# Side-chain swaps in a minibinder against an NTF2-related export protein

The target is an NTF2-related export protein from Mucoromycota, or possibly one domain of it.

Target sequence: MDPVGIAEKSTEQFVQFFYGSYDKQRNALGNLYRDSSAILWNGNAFSGAQQYSEFLGRLPVSHHEIDVYDCHPITAMTNTQGATGILINVTGTVKYGDHPNKRTFSQTFILAPDEIQAGNYYVQSDNFRFV

Starting 94-residue minibinder: GRSASEEERDRLEYLFEQAAYLYFDGGGSRSEVVSAFREIVDFIEENGDPDFFSDAFVALAELEASANSDDAEDFKEDLVYLIEVIEDIYEALR

A model of the two together, with the target as the first chain:
Amino acid sequence: MDPVGIAEKSTEQFVQFFYGSYDKQRNALGNLYRDSSAILWNGNAFSGAQQYSEFLGRLPVSHHEIDVYDCHPITAMTNTQGATGILINVTGTVKYGDHPNKRTFSQTFILAPDEIQAGNYYVQSDNFRFV
Amino acid sequence: GRSASEEERDRLEYLFEQAAYLYFDGGGSRSEVVSAFREIVDFIEENGDPDFFSDAFVALAELEASANSDDAEDFKEDLVYLIEVIEDIYEALR
């Protein structure tokens, strides 16, 4: 199986799910994170699924529009089943609450492959920034 | 003595008046204005009703981003929005 092709398919599914869930069912996002996950949200650090899920649940209603995303396999993060980590870069716009204007954002994810469920990934690193 | 709620409202009003002065009359730099409003948002967090904190927190993050914009209208728009959010919080405390 081509690692680049796998990363591309996995990224498409992840991006659609992540931002769709963020806007429509934000409490579902916590399942993507682990206790070891490292998160930056506009320079604010969070550690692990629980802390970040609580923070996200407090944020206003949002609407994300994705402009472009790219991904690349991270071969140094290969699990025992041969699946690689994935670096994902996303740019788009987001509108929170009643703010009159959309805000451009940049977001980087590192997805790590699950050691148990083939084809499953979790967010090891997440860096979100308004630009 | 006055109640804790009255002290919180007075403190918020004081911080808001100081920050507004910096922007409108005192000639504060964008960085100084952001720092003044961050102090207000930190105060809201410390005394925080979760419903109030999140709007202010996001609005401050947007202001911090537009502080680096080449277009002065970007900073002004984000600042006006943050001011409106803080005013809504202040009115809710009355």

The target's site includes strand residues Trp41, Tyr96, Arg103 and Phe130, helix residues Phe55 and Arg58, and loops carrying Asn42, Asn44, Pro60 and His99 to Asn101. The binder meets it with helices 3 and 4. All structures and binding effects here are computed, not measured. Each round makes its swaps on the running best and is compared with it.

## Round 1: Val58→Leu, Glu62→Met, Asn68→Arg

In the binder's helix 3, Val58 rests against the target's Pro60 and Tyr96, Glu62 hydrogen-bonds to His99 and touches Phe130, and Asn68 has no lasting partner. The variant is a better predicted binder and becomes the running best.

Leu58 additionally reaches the target's Trp41 and Phe130, Met62 lies against His99, Arg103 and Phe130, and Arg68 hydrogen-bonds to the Phe130 backbone despite the like charge of nearby Arg129. Fuller coverage of the aromatic surface may help, but no swap can be credited alone.

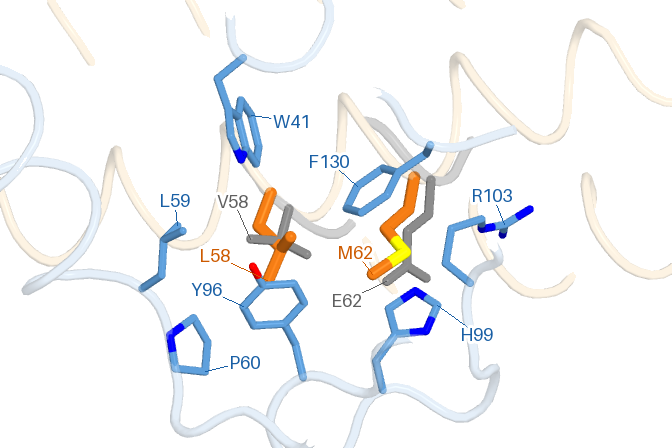
Val58→Leu and Glu62→Met near the target's Trp41, Tyr96, His99 and Phe130, with old side chains gray, new ones orange and target residues blue. Only one of the repeated predictions is pictured each time, with dashes for its possible hydrogen bonds; the description keeps to bonds found in a majority of the models.

## Round 2: Ala61→Tyr

Ala61, in helix 3, sits against the target's Trp41, Asn42 and Phe130. The swap is predicted to diminish binding sharply and is dropped. No reliable complex emerges, probably because a tyrosine ring cannot fit where a methyl group did.

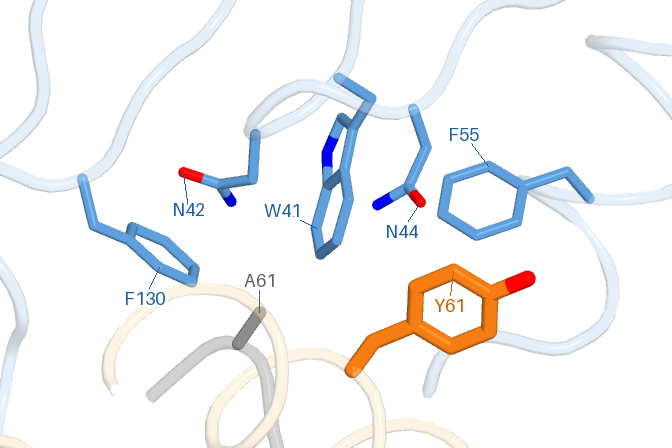
Ala61→Tyr with the target's Trp41, Asn42 and Phe130.

## Round 3: Ala61→Ser

The same alanine, facing the target's Trp41, Asn42 and Phe130, now becomes serine. This design outperforms the running best in silico and replaces it.

Ser61 keeps the contacts with Asn42 and Phe130, while the binder's Phe57 picks up Trp41, Asn42 and Asn44. With no new hydrogen bond evident, the benefit may come from a small residue letting its neighbor settle.

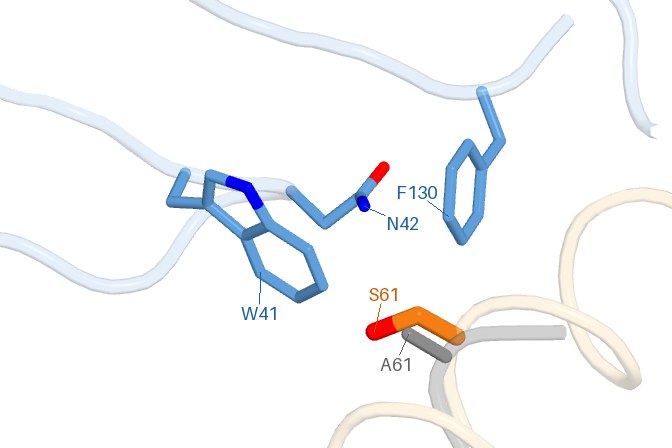
Ala61→Ser beside the target's Trp41, Asn42 and Phe130.

## Round 4: Ala4→Val, Leu58→Ala, Ile83→Thr

Ala4 (helix 1) and Ile83 (helix 4) make no consistent target contact, whereas Leu58 touches the target's Trp41, Pro60, Tyr96 and Phe130. Predicted binding is about the same, and the running best stays.

Ala58 retains only Trp41. New polar links from the binder's Asp51 and Asp55 to the target's Arg58 may offset the lost packing.

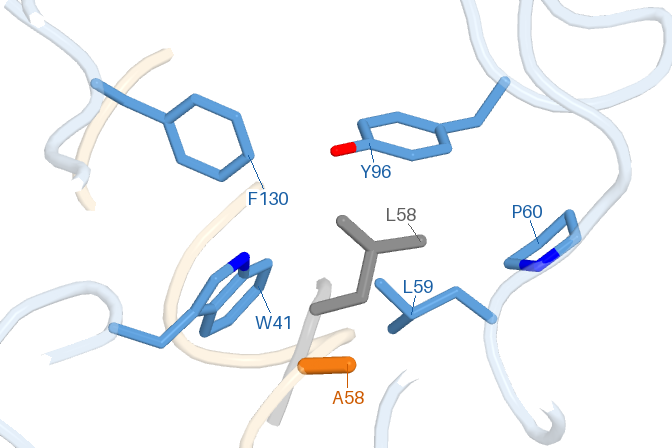
Leu58→Ala among the target's Trp41, Pro60, Tyr96 and Phe130.

## Round 5: Tyr81→Phe

Tyr81, in helix 4, leans on the target's His99 and Pro100. The variant is about as likely to bind, by the model, and is not kept. Phe81 touches His99 but not Pro100, suggesting that the hydroxyl contributes little in this design.

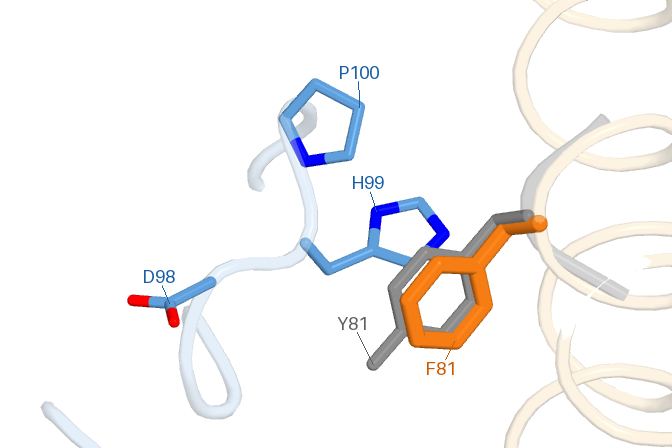
Tyr81→Phe next to the target's Asp98, His99 and Pro100.

## Round 6: Pro50→Arg, Ser54→Asn

Early in helix 3, Pro50 touches the target's Arg58, and Ser54 touches both Phe55 and Arg58. The result is expected to be a weaker binder and is set aside.

Arg50 only grazes the target's Asn44 and Gln51, while Asn54 keeps serine's partners. Losing the proline contact or crowding position 54 could be responsible.

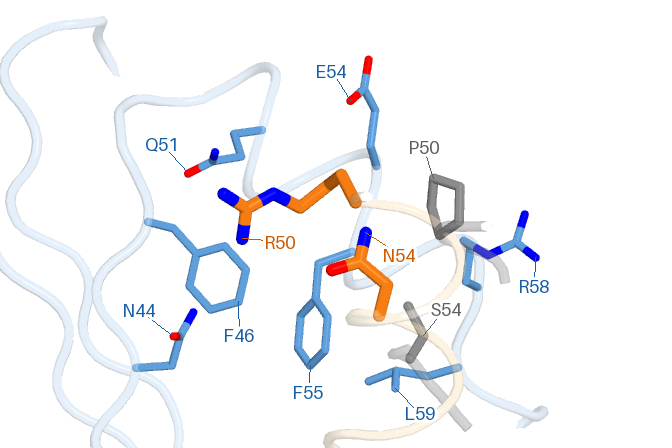
Pro50→Arg and Ser54→Asn with the target's Asn44, Gln51, Phe55 and Arg58.

## Round 7: Leu58→Lys, Met62→Phe

Leu58 occupies the target's patch of Trp41, Pro60, Tyr96 and Phe130, and Met62 meets His99, Arg103 and Phe130. By the model, the variant is far less likely to bind, so neither swap is kept.

Its placement on the target is uncertain. Burying a lysine charge among nonpolar rings is a plausible cause, although this round cannot separate the swaps.

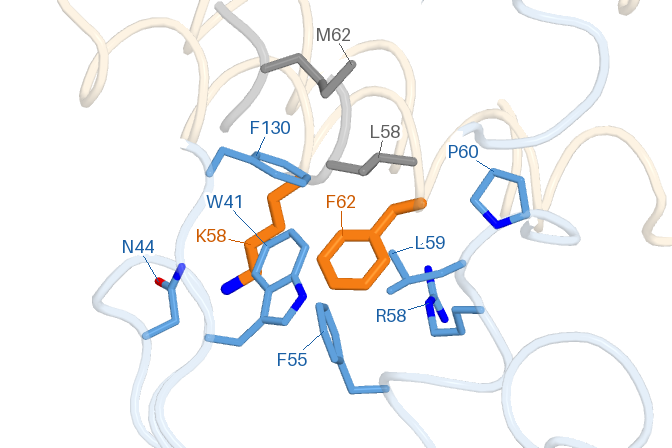
Leu58→Lys and Met62→Phe with the target's Trp41, Pro60 and Phe130.

## Round 8: Phe53→Leu, Met62→Phe

Phe53, in helix 3, contacts the target's Phe55, and Met62 again starts against His99, Arg103 and Phe130. The pair performs about equally in silico, leaving the running best unchanged.

Leu53 loses hold of the target, while Phe62 keeps methionine's partners and adds Tyr96. A ring can thus be accommodated at 62, which points toward lysine as the problem in round 7.

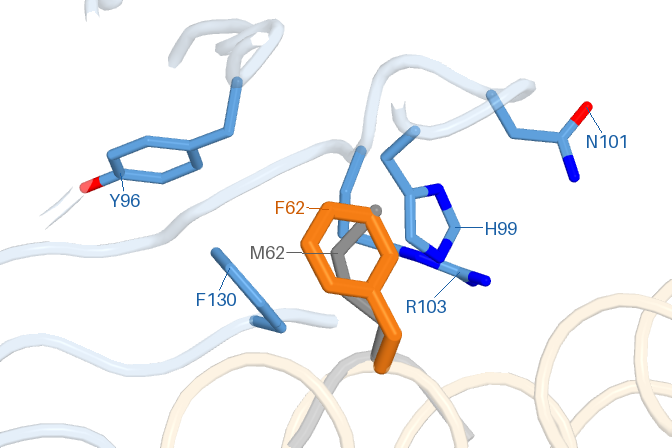
Met62→Phe near the target's Tyr96, His99, Arg103 and Phe130.

## Round 9: Met62→Ser, Ser66→Pro

Met62 spans the target's His99, Arg103 and Phe130, and Ser66, a helical turn later, just brushes Arg103. This is a much poorer predicted binder and is discarded.

The model finds no convincing arrangement. Serine is probably too short to replace methionine's packing, and proline, lacking a backbone amide hydrogen, may distort helix 3.

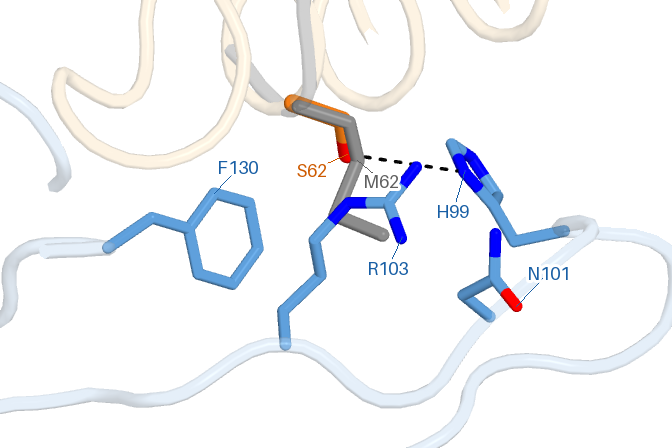
Met62→Ser with the target's His99, Arg103 and Phe130.

## Round 10: Asp55→Trp, Leu58→Arg

The binder's Asp55 lightly touches the target's Arg58, while the binder's Leu58 nestles against Trp41, Pro60, Tyr96 and Phe130. The variant underperforms badly in silico and is not carried forward.

No trustworthy pose results. As with lysine, a charge at binder position 58 probably suits the nonpolar patch poorly, though the bulky tryptophan may contribute.

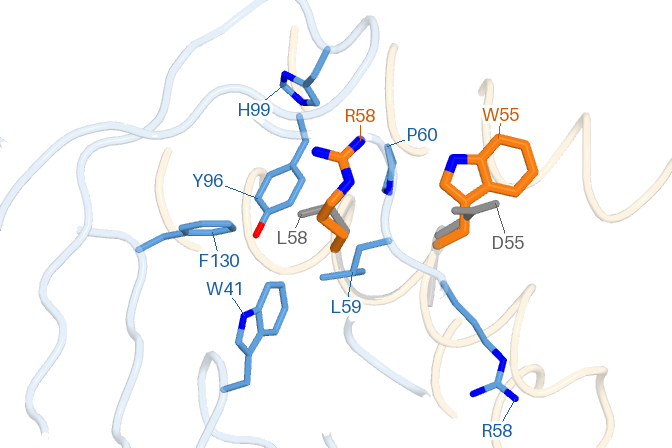
Asp55→Trp and Leu58→Arg laid onto the earlier design's pose, with the target's Trp41, Arg58, Tyr96 and Phe130.

## Round 11: Ser54→Glu, Arg68→Gln

Ser54 lies against the target's Phe55 and Arg58, and Arg68 hydrogen-bonds to the Phe130 backbone near Arg129. Together the swaps are predicted to diminish binding greatly, and both are dropped.

Glu54 gains a salt bridge to the target's Arg58, but Gln68 has no stable contact. The lost backbone bond or extra bulk at 54 may outweigh the new charge pair.

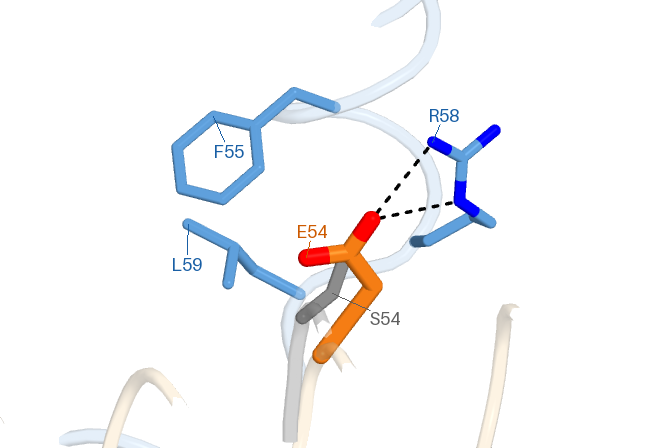
Ser54→Glu beside the target's Phe55, Arg58 and Leu59.

## Round 12: Ser54→Ala

Ser54, still against the target's Phe55 and Arg58, loses its hydroxyl. The design is expected to be a stronger binder and becomes the running best.

Ala54 has the same partners, so the contacts do not explain the gain. Alanine favors helices and avoids burying a hydroxyl, either of which might help.

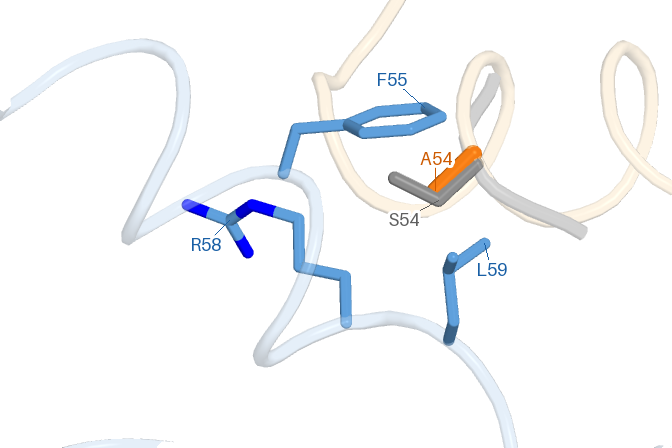
Ser54→Ala beside the target's Phe55, Arg58 and Leu59.

## Round 13: Ala54→Phe, Ser66→Glu

Ala54 touches the target's Phe55 and Arg58, and Ser66 skims Arg103. A far weaker binder is expected, so the running best stands.

Phe54 keeps both partners and Glu66 forms a salt bridge with Arg103. However, the binder's Pro50 and Asp51 lose their packing against Arg58, and its Phe53 leaves Phe55. The large ring may wedge this end of helix 3 away.

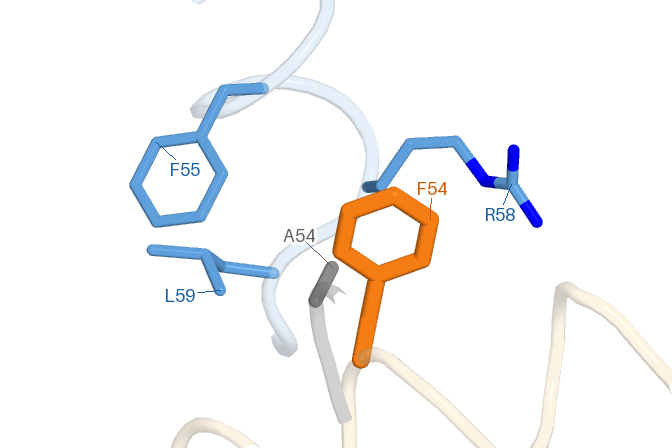
Ala54→Phe with the target's Phe55, Arg58 and Leu59.

## Round 14: Phe57→Tyr

Phe57, in helix 3, covers the target's Trp41, Asn42, Asn44 and Phe55. The swap leaves predicted binding essentially unchanged and is not adopted. Tyr57 gains a hydrogen bond to the Asn42 backbone but loses Phe55, apparently an even trade.

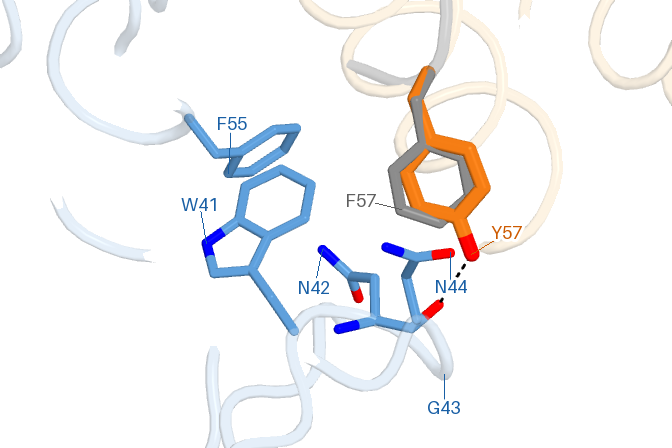
Phe57→Tyr among the target's Trp41, Asn42, Asn44 and Phe55.

## Round 15: Glu45→Arg, Met62→Glu

Glu45, in helix 2, scarcely reaches the target's Asn44, and Met62 rests on His99, Arg103 and Phe130. The swaps are predicted to boost binding, giving a new running best.

Arg45 hydrogen-bonds to Asn44. Glu62, the starting residue, keeps methionine's partners and regains its hydrogen bond to His99, to which the binder's Tyr81 now also bonds. Adding polar links while preserving packing probably helps, though each swap's share is unknown.

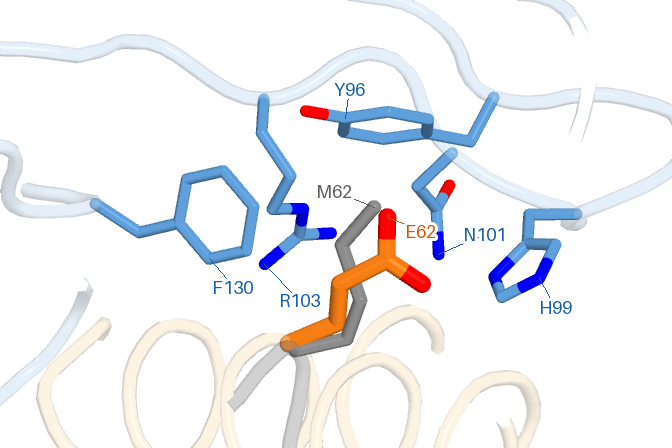
Met62→Glu near the target's His99, Arg103 and Phe130.

## Round 16: Asp51→Gly, Phe57→Gln

In helix 3, Asp51 forms a salt bridge with the target's Arg58, and Phe57 contacts Trp41, Asn42, Asn44 and Phe55. The variant is less likely to bind, by the model, and is dropped.

Gly51 hardly meets Arg58, and Gln57 keeps only Asn44. Both the lost charge pair and the lost aromatic packing are plausible costs.

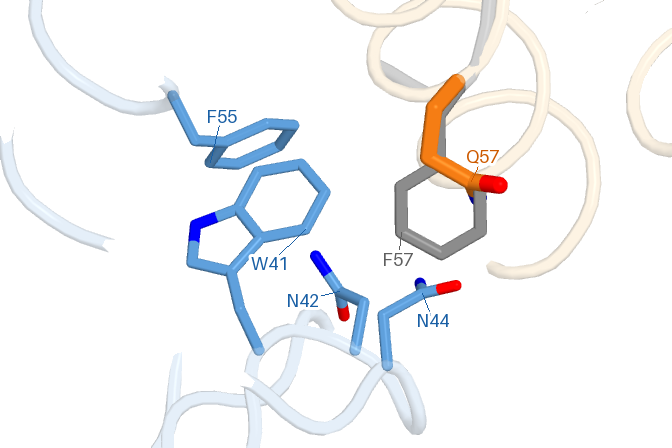
Phe57→Gln with the target's Trp41, Asn42, Asn44 and Phe55.

## Round 17: Phe57→Gln, Ala65→Leu, Asp78→Ser

Phe57 has the same partners as before, and Ala65 grazes the target's Arg103, Phe130 and Val131. Asp78, in helix 4, hydrogen-bonds to Asn101 and pairs with Arg103. This design is a far poorer predicted binder and is not kept.

Gln57 reaches only Trp41 and Asn44, Leu65 meets Phe130 and Val131, and Ser78 hydrogen-bonds to Arg103. The binder's Asp74 takes over Asp78's links, but its Arg68 loses the Phe130 backbone. That loss and the missing ring may both matter.

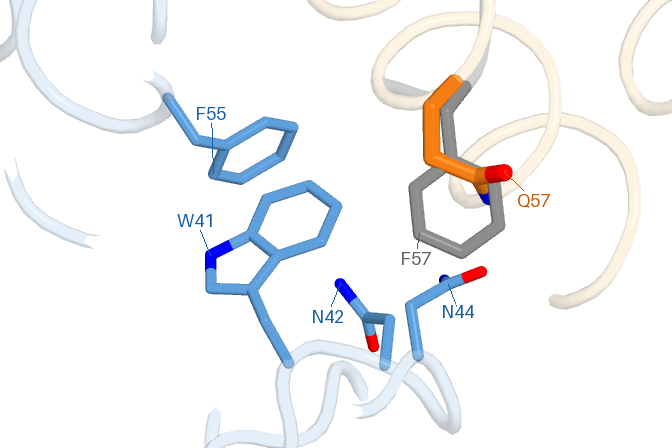
Phe57→Gln shown with the target's Trp41, Asn42, Asn44 and Phe55.

## Round 18: Leu58→Gln, Ser61→Asn

Leu58 now contacts the target's Trp41, Leu59, Pro60, Tyr96, His99 and Phe130, and Ser61 touches Asn42 and Phe130. In silico the variant underperforms by a wide margin, and the running best remains.

No dependable complex is predicted. Glutamine may bury a polar amide in the nonpolar patch, and asparagine may overfill position 61.

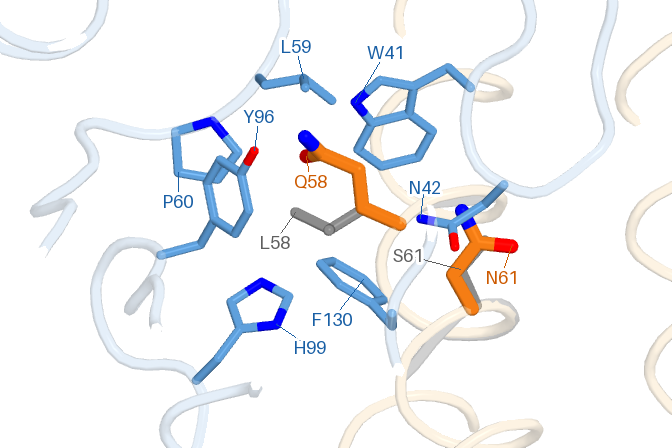
Leu58→Gln and Ser61→Asn laid onto the earlier design's pose, with the target's Trp41, Asn42, Tyr96 and Phe130.

## What the predictions favor

The best design overall comes from round 15. It carries Glu45→Arg, Ser54→Ala, Val58→Leu, Ala61→Ser and Asn68→Arg, and is a far better predicted binder than the start, with a confidently modelled interface.

Final sequence: GRSASEEERDRLEYLFEQAAYLYFDGGGSRSEVVSAFREIVDFIRENGDPDFFADAFLALSELEASARSDDAEDFKEDLVYLIEVIEDIYEALR

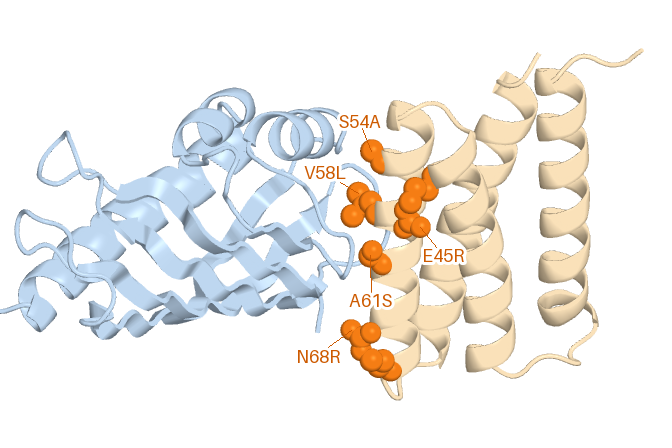
The final complex, with the target pale blue, the binder pale orange and side chains that differ from the start as orange spheres.

The predictions favor a binder whose helix 3 presents an aromatic ring at 57 to the target's Trp41 and Asn42, and a nonpolar residue at 58 to the patch around Trp41, Tyr96 and Phe130. Leucine covers that patch well, although alanine is tolerated in one combination. Flanking positions should stay small, with alanine at 54 and serine at 61. Position 62 accepts varied side chains long enough to reach the target's His99, Arg103 and Phe130.

Around this core, the favored design pairs Asp51 and Asp78 with the target's Arg58 and Arg103. Its Arg45, Arg68, Glu77 and Tyr81 hydrogen-bond to the target's Asn44, Phe130 backbone, Asn101 and His99, respectively, though the individual worth of these links is uncertain.

The predictions argue against bulk at binder positions 54 and 61, charged or polar residues at 58, glutamine at 57 and proline at 66. Apart from tyrosine at 61, these warnings rest on combined swaps.